# Questions put to a two-helix binder on an anti-anti-sigma factor

What does the binder cover? On the anti-anti-sigma factor from Kineococcus, it covers a mostly greasy patch made from the faces of two helices and the loops beside them. Acidic side chains sit at its rim, and one arginine stands among the hydrophobic residues. The binder is a minibinder of 72 residues, and two of its helices supply the contacts.

How far can the answers be trusted? Every structure and every verdict here is computed, and none has been measured at the bench.

The target sequence is: MTTTTMSTEIPGPALRVRVLSTPSRRTVLLDGEFEAGSADLVRTTVGHLLHPGREVVLDLGHVTFCDVPACNALFACAHDARDVGARLELVHVGDFHRRVFALVGLDAVLPVDGHRRGVCAAGSLEAAG

The starting binder sequence is: NEEEEEEEKKRDKKLIKRLMKSVINYLGKIMEKIKKGGDDEEERRKIIKLIILFAKLSKLLVEIEEEEEERQ

Folding the sequences together gives this model.
Amino acid sequence: MTTTTMSTEIPGPALRVRVLSTPSRRTVLLDGEFEAGSADLVRTTVGHLLHPGREVVLDLGHVTFCDVPACNALFACAHDARDVGARLELVHVGDFHRRVFALVGLDAVLPVDGHRRGVCAAGSLEAAG
Amino acid sequence: NEEEEEEEKKRDKKLIKRLMKSVINYLGKIMEKIKKGGDDEEERRKIIKLIILFAKLSKLLVEIEEEEEERQ
Repeated sequence: MTTTTMSTEIPGPALRVRVLSTPSRRTVLLDGEFEAGSADLVRTTVGHLLHPGREVVLDLGHVTFCDVPACNALFACAHDARDVGARLELVHVGDFHRRVFALVGLDAVLPVDGHRRGVCAAGSLEAAG
Repeated sequence: NEEEEEEEKKRDKKLIKRLMKSVINYLGKIMEKIKKGGDDEEERRKIIKLIILFAKLSKLLVEIEEEEEERQ
């Protein structure tokens, strides 16, 4: 029965995740609010795309909010990429979240819009499950 | 332009407060994990980092409010 999708018994996800592939990169598009309920989906989606020497781009241009578990998921993605030897970066990060990511130290472990803070950064949230 | 900046500041204050609530919620989850025997060095480090994050968010909120006062 395909008509039950209009009845709203099962609400849609707060975050939509799509993957775009080009010859040179894989882009993971996030749309909506990135919170605890989407953390595993995002980490798993990124993790499946990580490969030695491959570039993966996480596009946050349509992300309206990123909470603490979501920040931890991004740290986990950075750790996973380093372990595999893949390249991962964040792009289209809005001004608010760029500032938040600087506060948590995420820009020390991942490029944010092509910029990565120096190695002297300490006190970062760790990517721990 | 000033109207866009004021709307952005209002949105940023709302998002900061929401993120501070997320910090408190996540601290609560760590405390539960410790009660179940997950108390180790990593859990203590997470607590310290979250307390520091909360303080940094509070400072950012105060800075935005001080900027509003200076414009009056």

Which residues meet at the start? On the target, Val68 and Pro69 lie in one helix, and Asp95, Phe96, Arg99, Val100, Leu103 and Val104 in another. Glu33, Glu35, Thr64, Phe65, Cys66 and Asp67 are in loops. The binder's helix 1 brings Asp12, Leu15, Ile16, Arg18, Leu19, Ser22, Val23 and Tyr26 to this surface, while helix 2 adds Leu53 and Lys56. Each trial makes one replacement in the best design so far, called the parent, and a replacement is kept only if the prediction improves.

## 1. Glutamine in place of Lys21

Does helix 1 need the positive charge of Lys21, or will a neutral polar chain do? The replacement is predicted to be harmless, leaving affinity about where it was, and the parent stays as it is. Lys21 has no steady contact with the target, and neither does Gln21. With nothing to lose or gain at the interface, a flat result is unsurprising.

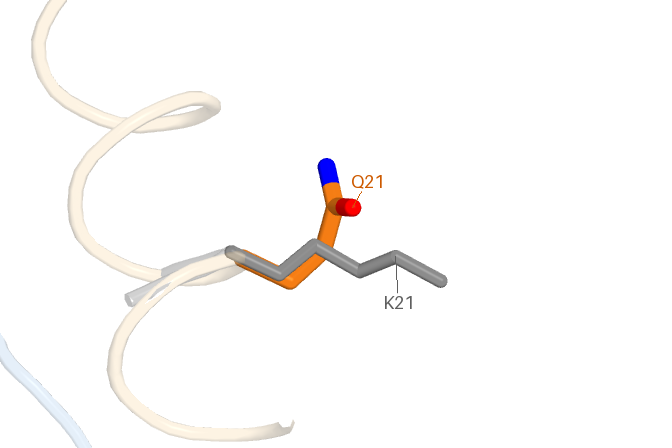
Glutamine in place of Lys21, with the old side chain gray and the new one orange; the target's residues would be blue, but none is close enough to be drawn. Only one of the repeated predictions is pictured each time, with dashes for its possible hydrogen bonds; the text counts only contacts that most of the models share.

## 2. Threonine in place of Asp40

Asp40 lies in a loop of the binder. What follows when threonine removes its negative charge? Predicted affinity is essentially unchanged, so the parent is kept. Neither the aspartate nor the threonine touches the target steadily. The likely reading is that this loop position is free to vary as far as binding goes.

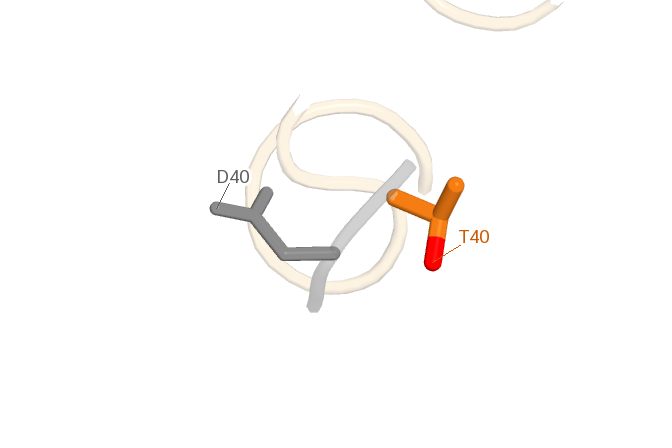
Threonine in place of Asp40, with the old binder laid onto the new pose; no target residue is close enough to be drawn.

## 3. Lysine in place of Leu19

Can a position in the middle of helix 1 trade a greasy side chain for a long, charged one? The variant is predicted to bind far more weakly, and the parent stands. Leu19 rests against the target's Phe65, Asp67 and Val100, whereas the prediction settles on no reliable placement for Lys19. Asp67 might have welcomed a positive charge, but putting that charge beside Phe65 and Val100 probably costs more than it returns.

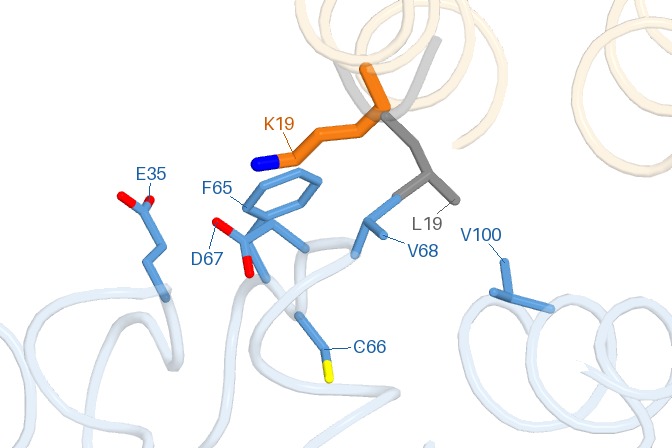
Lysine in place of Leu19, the variant laid onto the earlier design's pose, with the target's Glu35, Phe65, Cys66, Asp67, Val68 and Val100.

## 4. Proline in place of Leu19

Suppose the same position stays nonpolar but receives proline. Is that enough? The variant comes out far behind in the prediction, and the parent again survives. The leucine's contacts with Phe65, Asp67 and Val100 have no dependable counterpart, because the binder is not placed with any certainty. Proline is hydrophobic but fits poorly within a helix, so a disturbed helix 1 is a plausible cause.

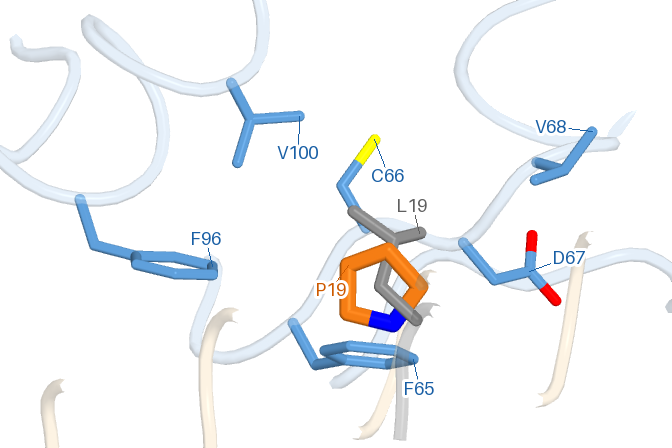
Proline in place of Leu19, the variant laid onto the earlier design's pose, with the target's Phe65, Cys66, Asp67, Val68, Phe96 and Val100.

## 5. Glycine in place of Leu60

Leu60 belongs to helix 2. How much does its side chain matter if glycine strips it away? The replacement is predicted to be harmful, and the parent is retained. Leu60 only grazes the target's Arg99, and Gly60 has no steady contact at all. Elsewhere, the binder's Asp12 gains a salt bridge with Arg99, yet the prediction still falls. Losing a hydrophobic side chain, and perhaps some helix stability with it, may explain the drop.

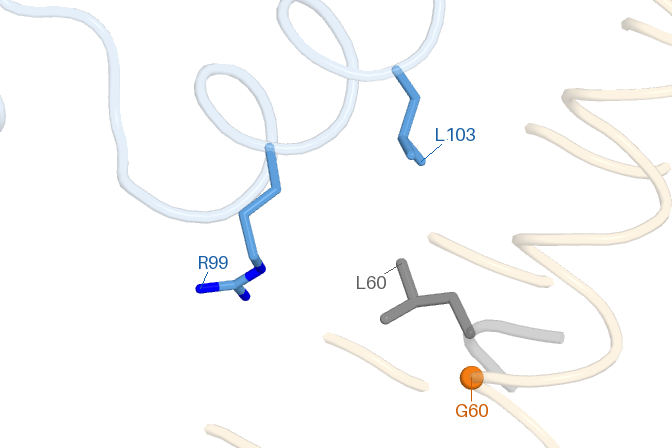
Glycine in place of Leu60, with the target's Arg99 and Leu103.

## 6. Tryptophan in place of Tyr26

Would a larger aromatic ring serve better near the end of helix 1? It is expected to hurt: predicted affinity is lower, and the parent keeps its tyrosine. Both rings lie against the target's Val68 and Pro69, but the tyrosine's hydrogen bond to Asn72 disappears. The bulkier ring may simply fit less well here. This trial alone cannot say how much the missing hydrogen bond matters.

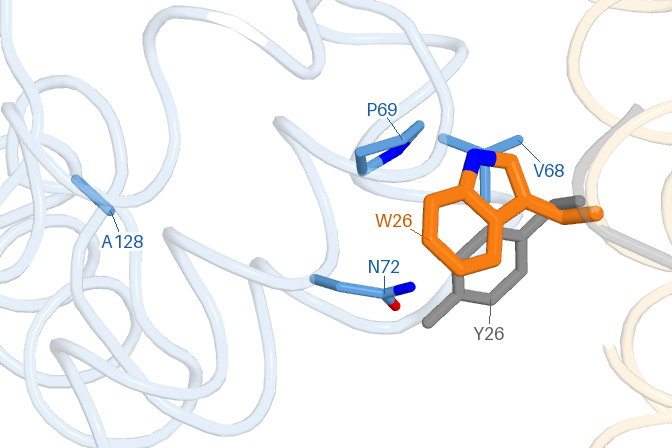
Tryptophan in place of Tyr26, with the target's Val68, Pro69, Asn72 and Ala128.

## 7. Proline in place of Asp12

Asp12 sits in helix 1, ahead of most of that helix's contacts. Can proline stand there? The prediction says no by a wide margin, with much weaker binding expected, and the parent is unchanged. Asp12 lies against the target's Phe96, while Pro12 hardly reaches it. Proline's poor fit within a helix is the likelier culprit, since it could disturb neighboring contacts as well as this one.

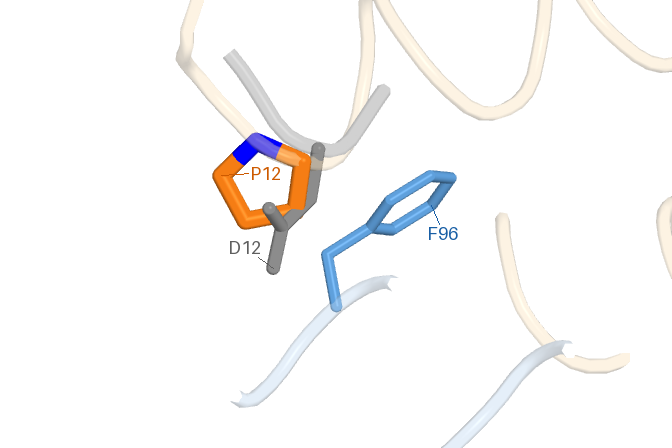
Proline in place of Asp12, with the target's Phe96.

## 8. Methionine in place of Leu15

Leucine and methionine are both hydrophobic and similar in size. Are they interchangeable at position 15 of helix 1? Apparently not, for the variant is predicted to bind more weakly, and the parent keeps Leu15. The leucine touches two aromatic residues of the target, Phe65 and Phe96; the methionine holds on to Phe96 alone. The branched side chain probably fills the space between the two rings better than the straight, flexible one.

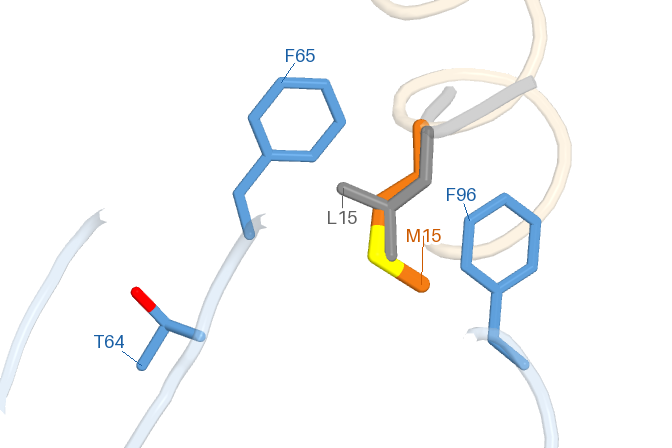
Methionine in place of Leu15, with the target's Thr64, Phe65 and Phe96.

## 9. Tryptophan in place of Lys49

Lys49 is in helix 2. Does a big aromatic side chain there buy anything? The prediction shows no real difference, so the replacement is not carried forward. Lys49 makes no steady contact, whereas Trp49 does find the target's Val104. A new contact is therefore no guarantee of tighter predicted binding. The contacts do not show what cancels the gain.

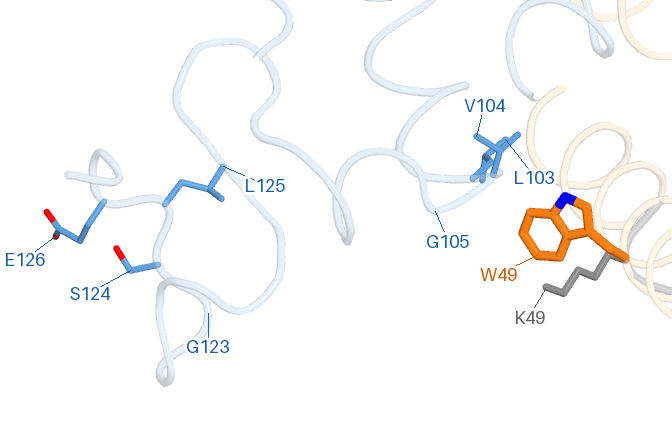
Tryptophan in place of Lys49, with the target's Leu103, Val104, Gly105, Gly123, Ser124, Leu125 and Glu126.

## 10. Asparagine in place of Arg18

Arg18, in helix 1, is long and positively charged. Can asparagine, short and neutral, take over? Predicted affinity is far lower, and the parent keeps its arginine. Arg18 forms salt bridges with the target's Glu33 and Glu35 and also rests against Phe65, while no trustworthy position emerges for Asn18. Losing the charge that faces two acidic residues is the probable reason.

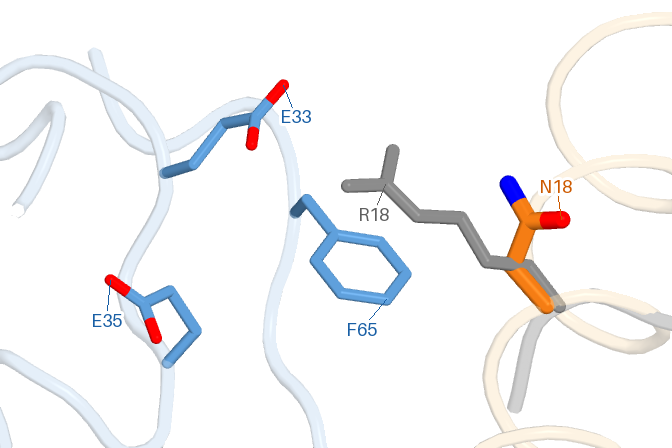
Asparagine in place of Arg18, with the target's Glu33, Glu35 and Phe65.

## 11. Tryptophan in place of Arg18

If size rather than charge were what counted at position 18, would tryptophan do? This too is predicted to be severely harmful, and the parent remains. The arginine's salt bridges with Glu33 and Glu35 and its contact with Phe65 are not replaced by any reliably placed interaction. A large aromatic side chain might be expected to suit Phe65, but it cannot neutralize two glutamates.

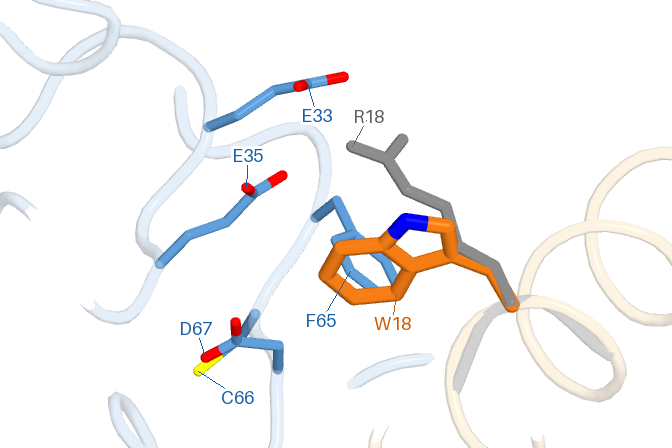
Tryptophan in place of Arg18, the variant laid onto the earlier design's pose, with the target's Glu33, Glu35, Phe65, Cys66 and Asp67.

## 12. Methionine in place of Arg18

Methionine is long, flexible and uncharged. What does it reveal about position 18? It is another heavy loss in the prediction, and the parent does not change. This variant is the most instructive of the three, because Met18 still lies against Phe65 as Arg18 does, and what vanishes is the pair of salt bridges with Glu33 and Glu35. The greasy contact alone seems unable to carry this position, which points to the positive charge.

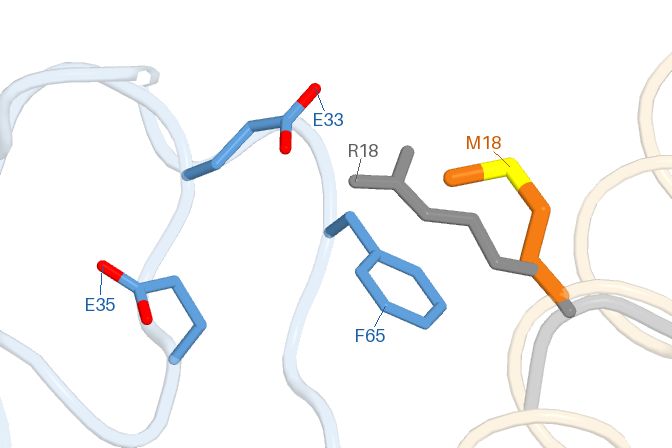
Methionine in place of Arg18, with the target's Glu33, Glu35 and Phe65.

## 13. Aspartate in place of Leu60

Position 60 of helix 2 lies near the target's arginine. Does a negative charge help there? The replacement comes out level with the parent, which is kept. Where Leu60 only skims Arg99, Asp60 forms a salt bridge with it. At the same time, the binder's Asp12 loses its contact with the target's Phe96. One change may offset the other, though this trial cannot separate them.

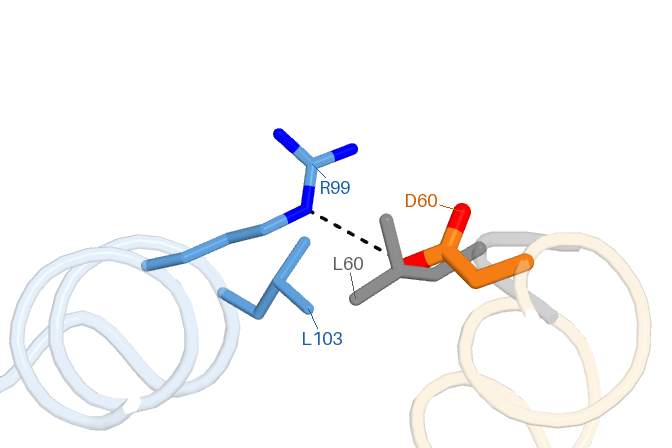
Aspartate in place of Leu60, with the target's Arg99 and Leu103.

## 14. Glutamate in place of Tyr26

Back at position 26, what if the aromatic ring gives way to an acidic chain? The variant is predicted to bind more tightly, and it becomes the new parent, so Glu26 is carried forward. Like the tyrosine, Glu26 touches Val68 and Pro69, and the hydrogen bond to Asn72 is lost. That same bond was missing with tryptophan, so its absence cannot by itself decide the outcome. A slimmer, more polar side chain may suit this spot, but the contacts do not really explain the gain.

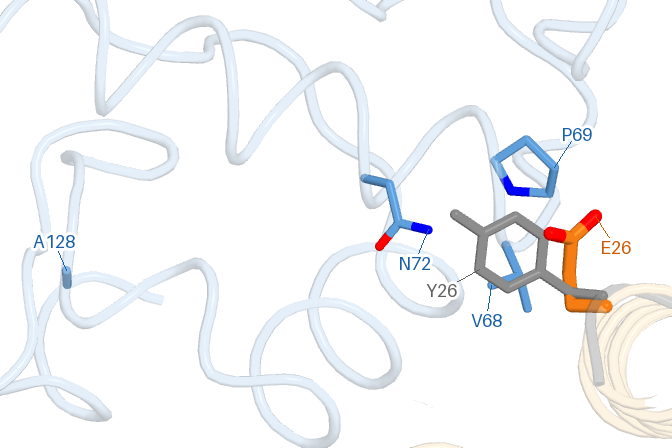
Glutamate in place of Tyr26, with the target's Val68, Pro69, Asn72 and Ala128.

## 15. Tryptophan in place of Leu60

With Glu26 in place, can a much larger side chain make more of position 60? Yes, according to the prediction: it is expected to help, and the parent now carries both Glu26 and Trp60. Leu60 scarcely meets Arg99, but Trp60 reaches Phe96, Arg99, Val100 and Leu103. The binder's Glu63 also gains a salt bridge with Arg99. A broad aromatic side chain probably covers this largely hydrophobic area far better than leucine does.

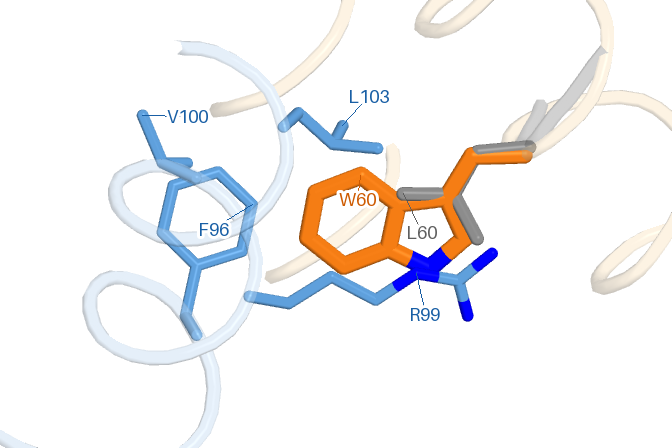
Tryptophan in place of Leu60, with the target's Phe96, Arg99, Val100 and Leu103.

## 16. Glycine in place of Trp60

How much rests on the new tryptophan if glycine now removes it? Predicted affinity is lower, and the parent keeps Trp60. All four of the tryptophan's contacts go, and Gly60 makes none of its own. Glu63 loses its salt bridge with Arg99, and Lys56 its hydrogen bond to the backbone of Leu103. Asp12 picks up a salt bridge with Arg99, which does not make up the difference. The loss of a large buried surface is the simplest explanation.

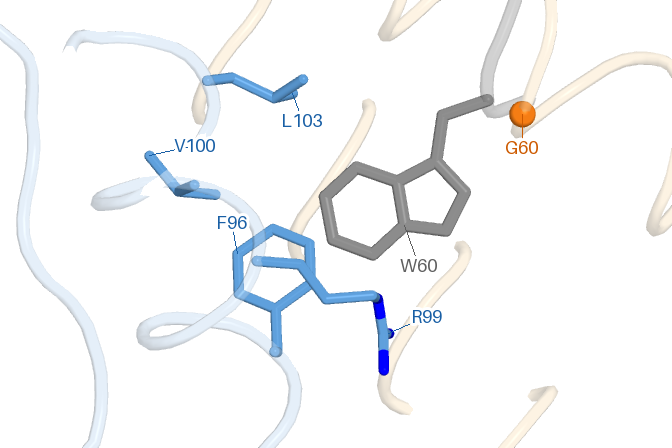
Glycine in place of Trp60, with the target's Phe96, Arg99, Val100 and Leu103.

## 17. Histidine in place of Lys56

In the current parent, Lys56 of helix 2 is a long, charged chain. Can the shorter, ringed histidine replace it? It is predicted to be harmless but no improvement, so lysine stays. Both side chains lie against the target's Leu103, and only the lysine hydrogen-bonds to that residue's backbone. Keeping the contact with Leu103 may be enough, with the hydrogen bond adding little.

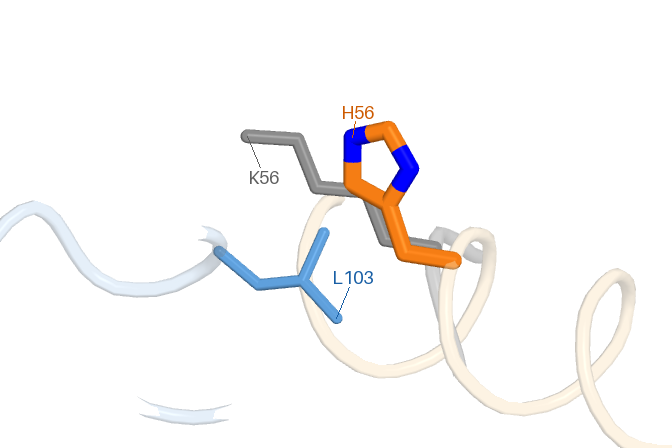
Histidine in place of Lys56, with the target's Leu103.

## 18. Glutamine in place of Glu26

Is it the negative charge of Glu26 that matters? Glutamine has nearly the same shape without the charge, and it comes out even with the parent, which keeps its glutamate. Both side chains touch Val68 and Pro69. The charge therefore looks dispensable, and the shape and polarity that the two share are the better guess at what this position favors.

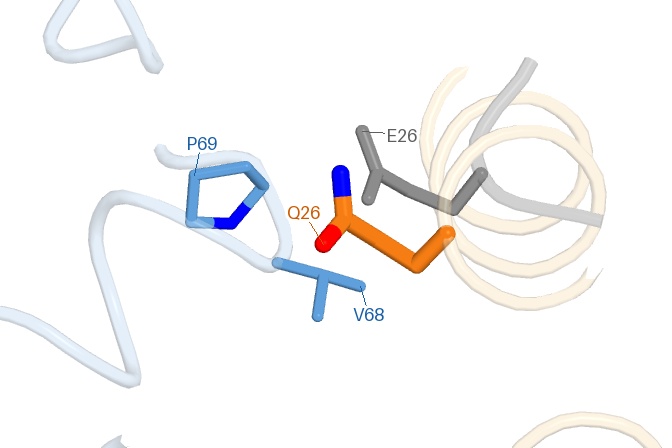
Glutamine in place of Glu26, with the target's Val68 and Pro69.

## 19. Tyrosine in place of Ile16

Ile16 sits in helix 1, on the side facing the target. Is there room for an aromatic ring? The variant is predicted to bind much more weakly, and the parent is unchanged. Tyr16 still meets Phe96, as Ile16 does, but Asp12 and Trp60 both lose their contacts with Phe96, and Lys56 loses its hydrogen bond to Leu103's backbone. Leu53 gains contact with Leu103, which is small compensation. The larger ring probably crowds its neighbors.

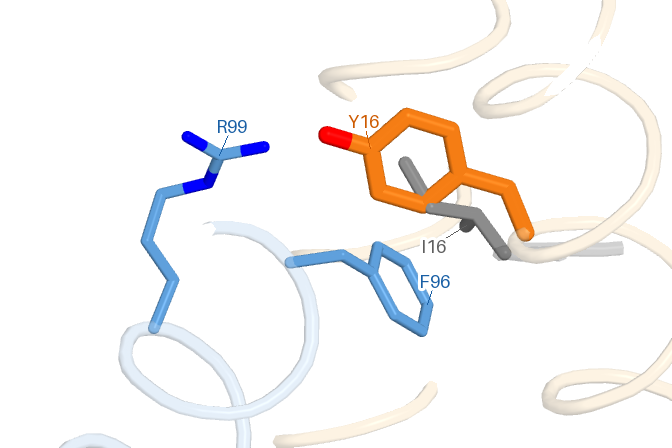
Tyrosine in place of Ile16, with the target's Phe96 and Arg99.

## Which design stands at the end?

The best design carries two replacements, glutamate for Tyr26 and tryptophan for Leu60, and its predicted affinity is far higher than that of the start.

The final binder sequence is: NEEEEEEEKKRDKKLIKRLMKSVINELGKIMEKIKKGGDDEEERRKIIKLIILFAKLSKWLVEIEEEEEERQ

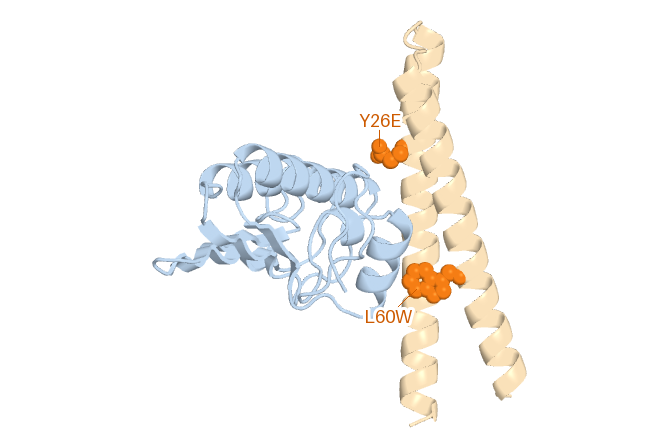
The whole final complex, with the target pale blue, the binder pale orange and the side chains that differ from the start shown as orange spheres.

## What does this target want from a binder?

Above all, the predictions favor a well-formed helix 1 with the right side chain at each contact. Position 18 calls for a positive charge to meet Glu33 and Glu35, since asparagine, tryptophan and methionine all fail badly there. Position 19 favors leucine against Phe65 and Val100; lysine and proline are both heavily penalized. Around Phe96, leucine at position 15 and isoleucine at position 16 are favored over the methionine and tyrosine tried. Proline is best kept out of this helix, as positions 12 and 19 both suggest.

On helix 2, position 60 favors a broad aromatic side chain over Phe96, Arg99, Val100 and Leu103. Glycine is poor there in both parents, while aspartate merely matches leucine despite its salt bridge with Arg99. Position 56 tolerates lysine or histidine against Leu103.

Position 26, beside Val68 and Pro69, favors glutamate or glutamine over tyrosine, with tryptophan worse still, though the reason remains uncertain. Positions 21, 40 and 49 look permissive to the single change tried at each. Some questions stay open: Ser22, which hydrogen-bonds to the backbone of Val68, was never varied, nor was Glu8, whose negative charge lies close to the target's Asp95 in the final model.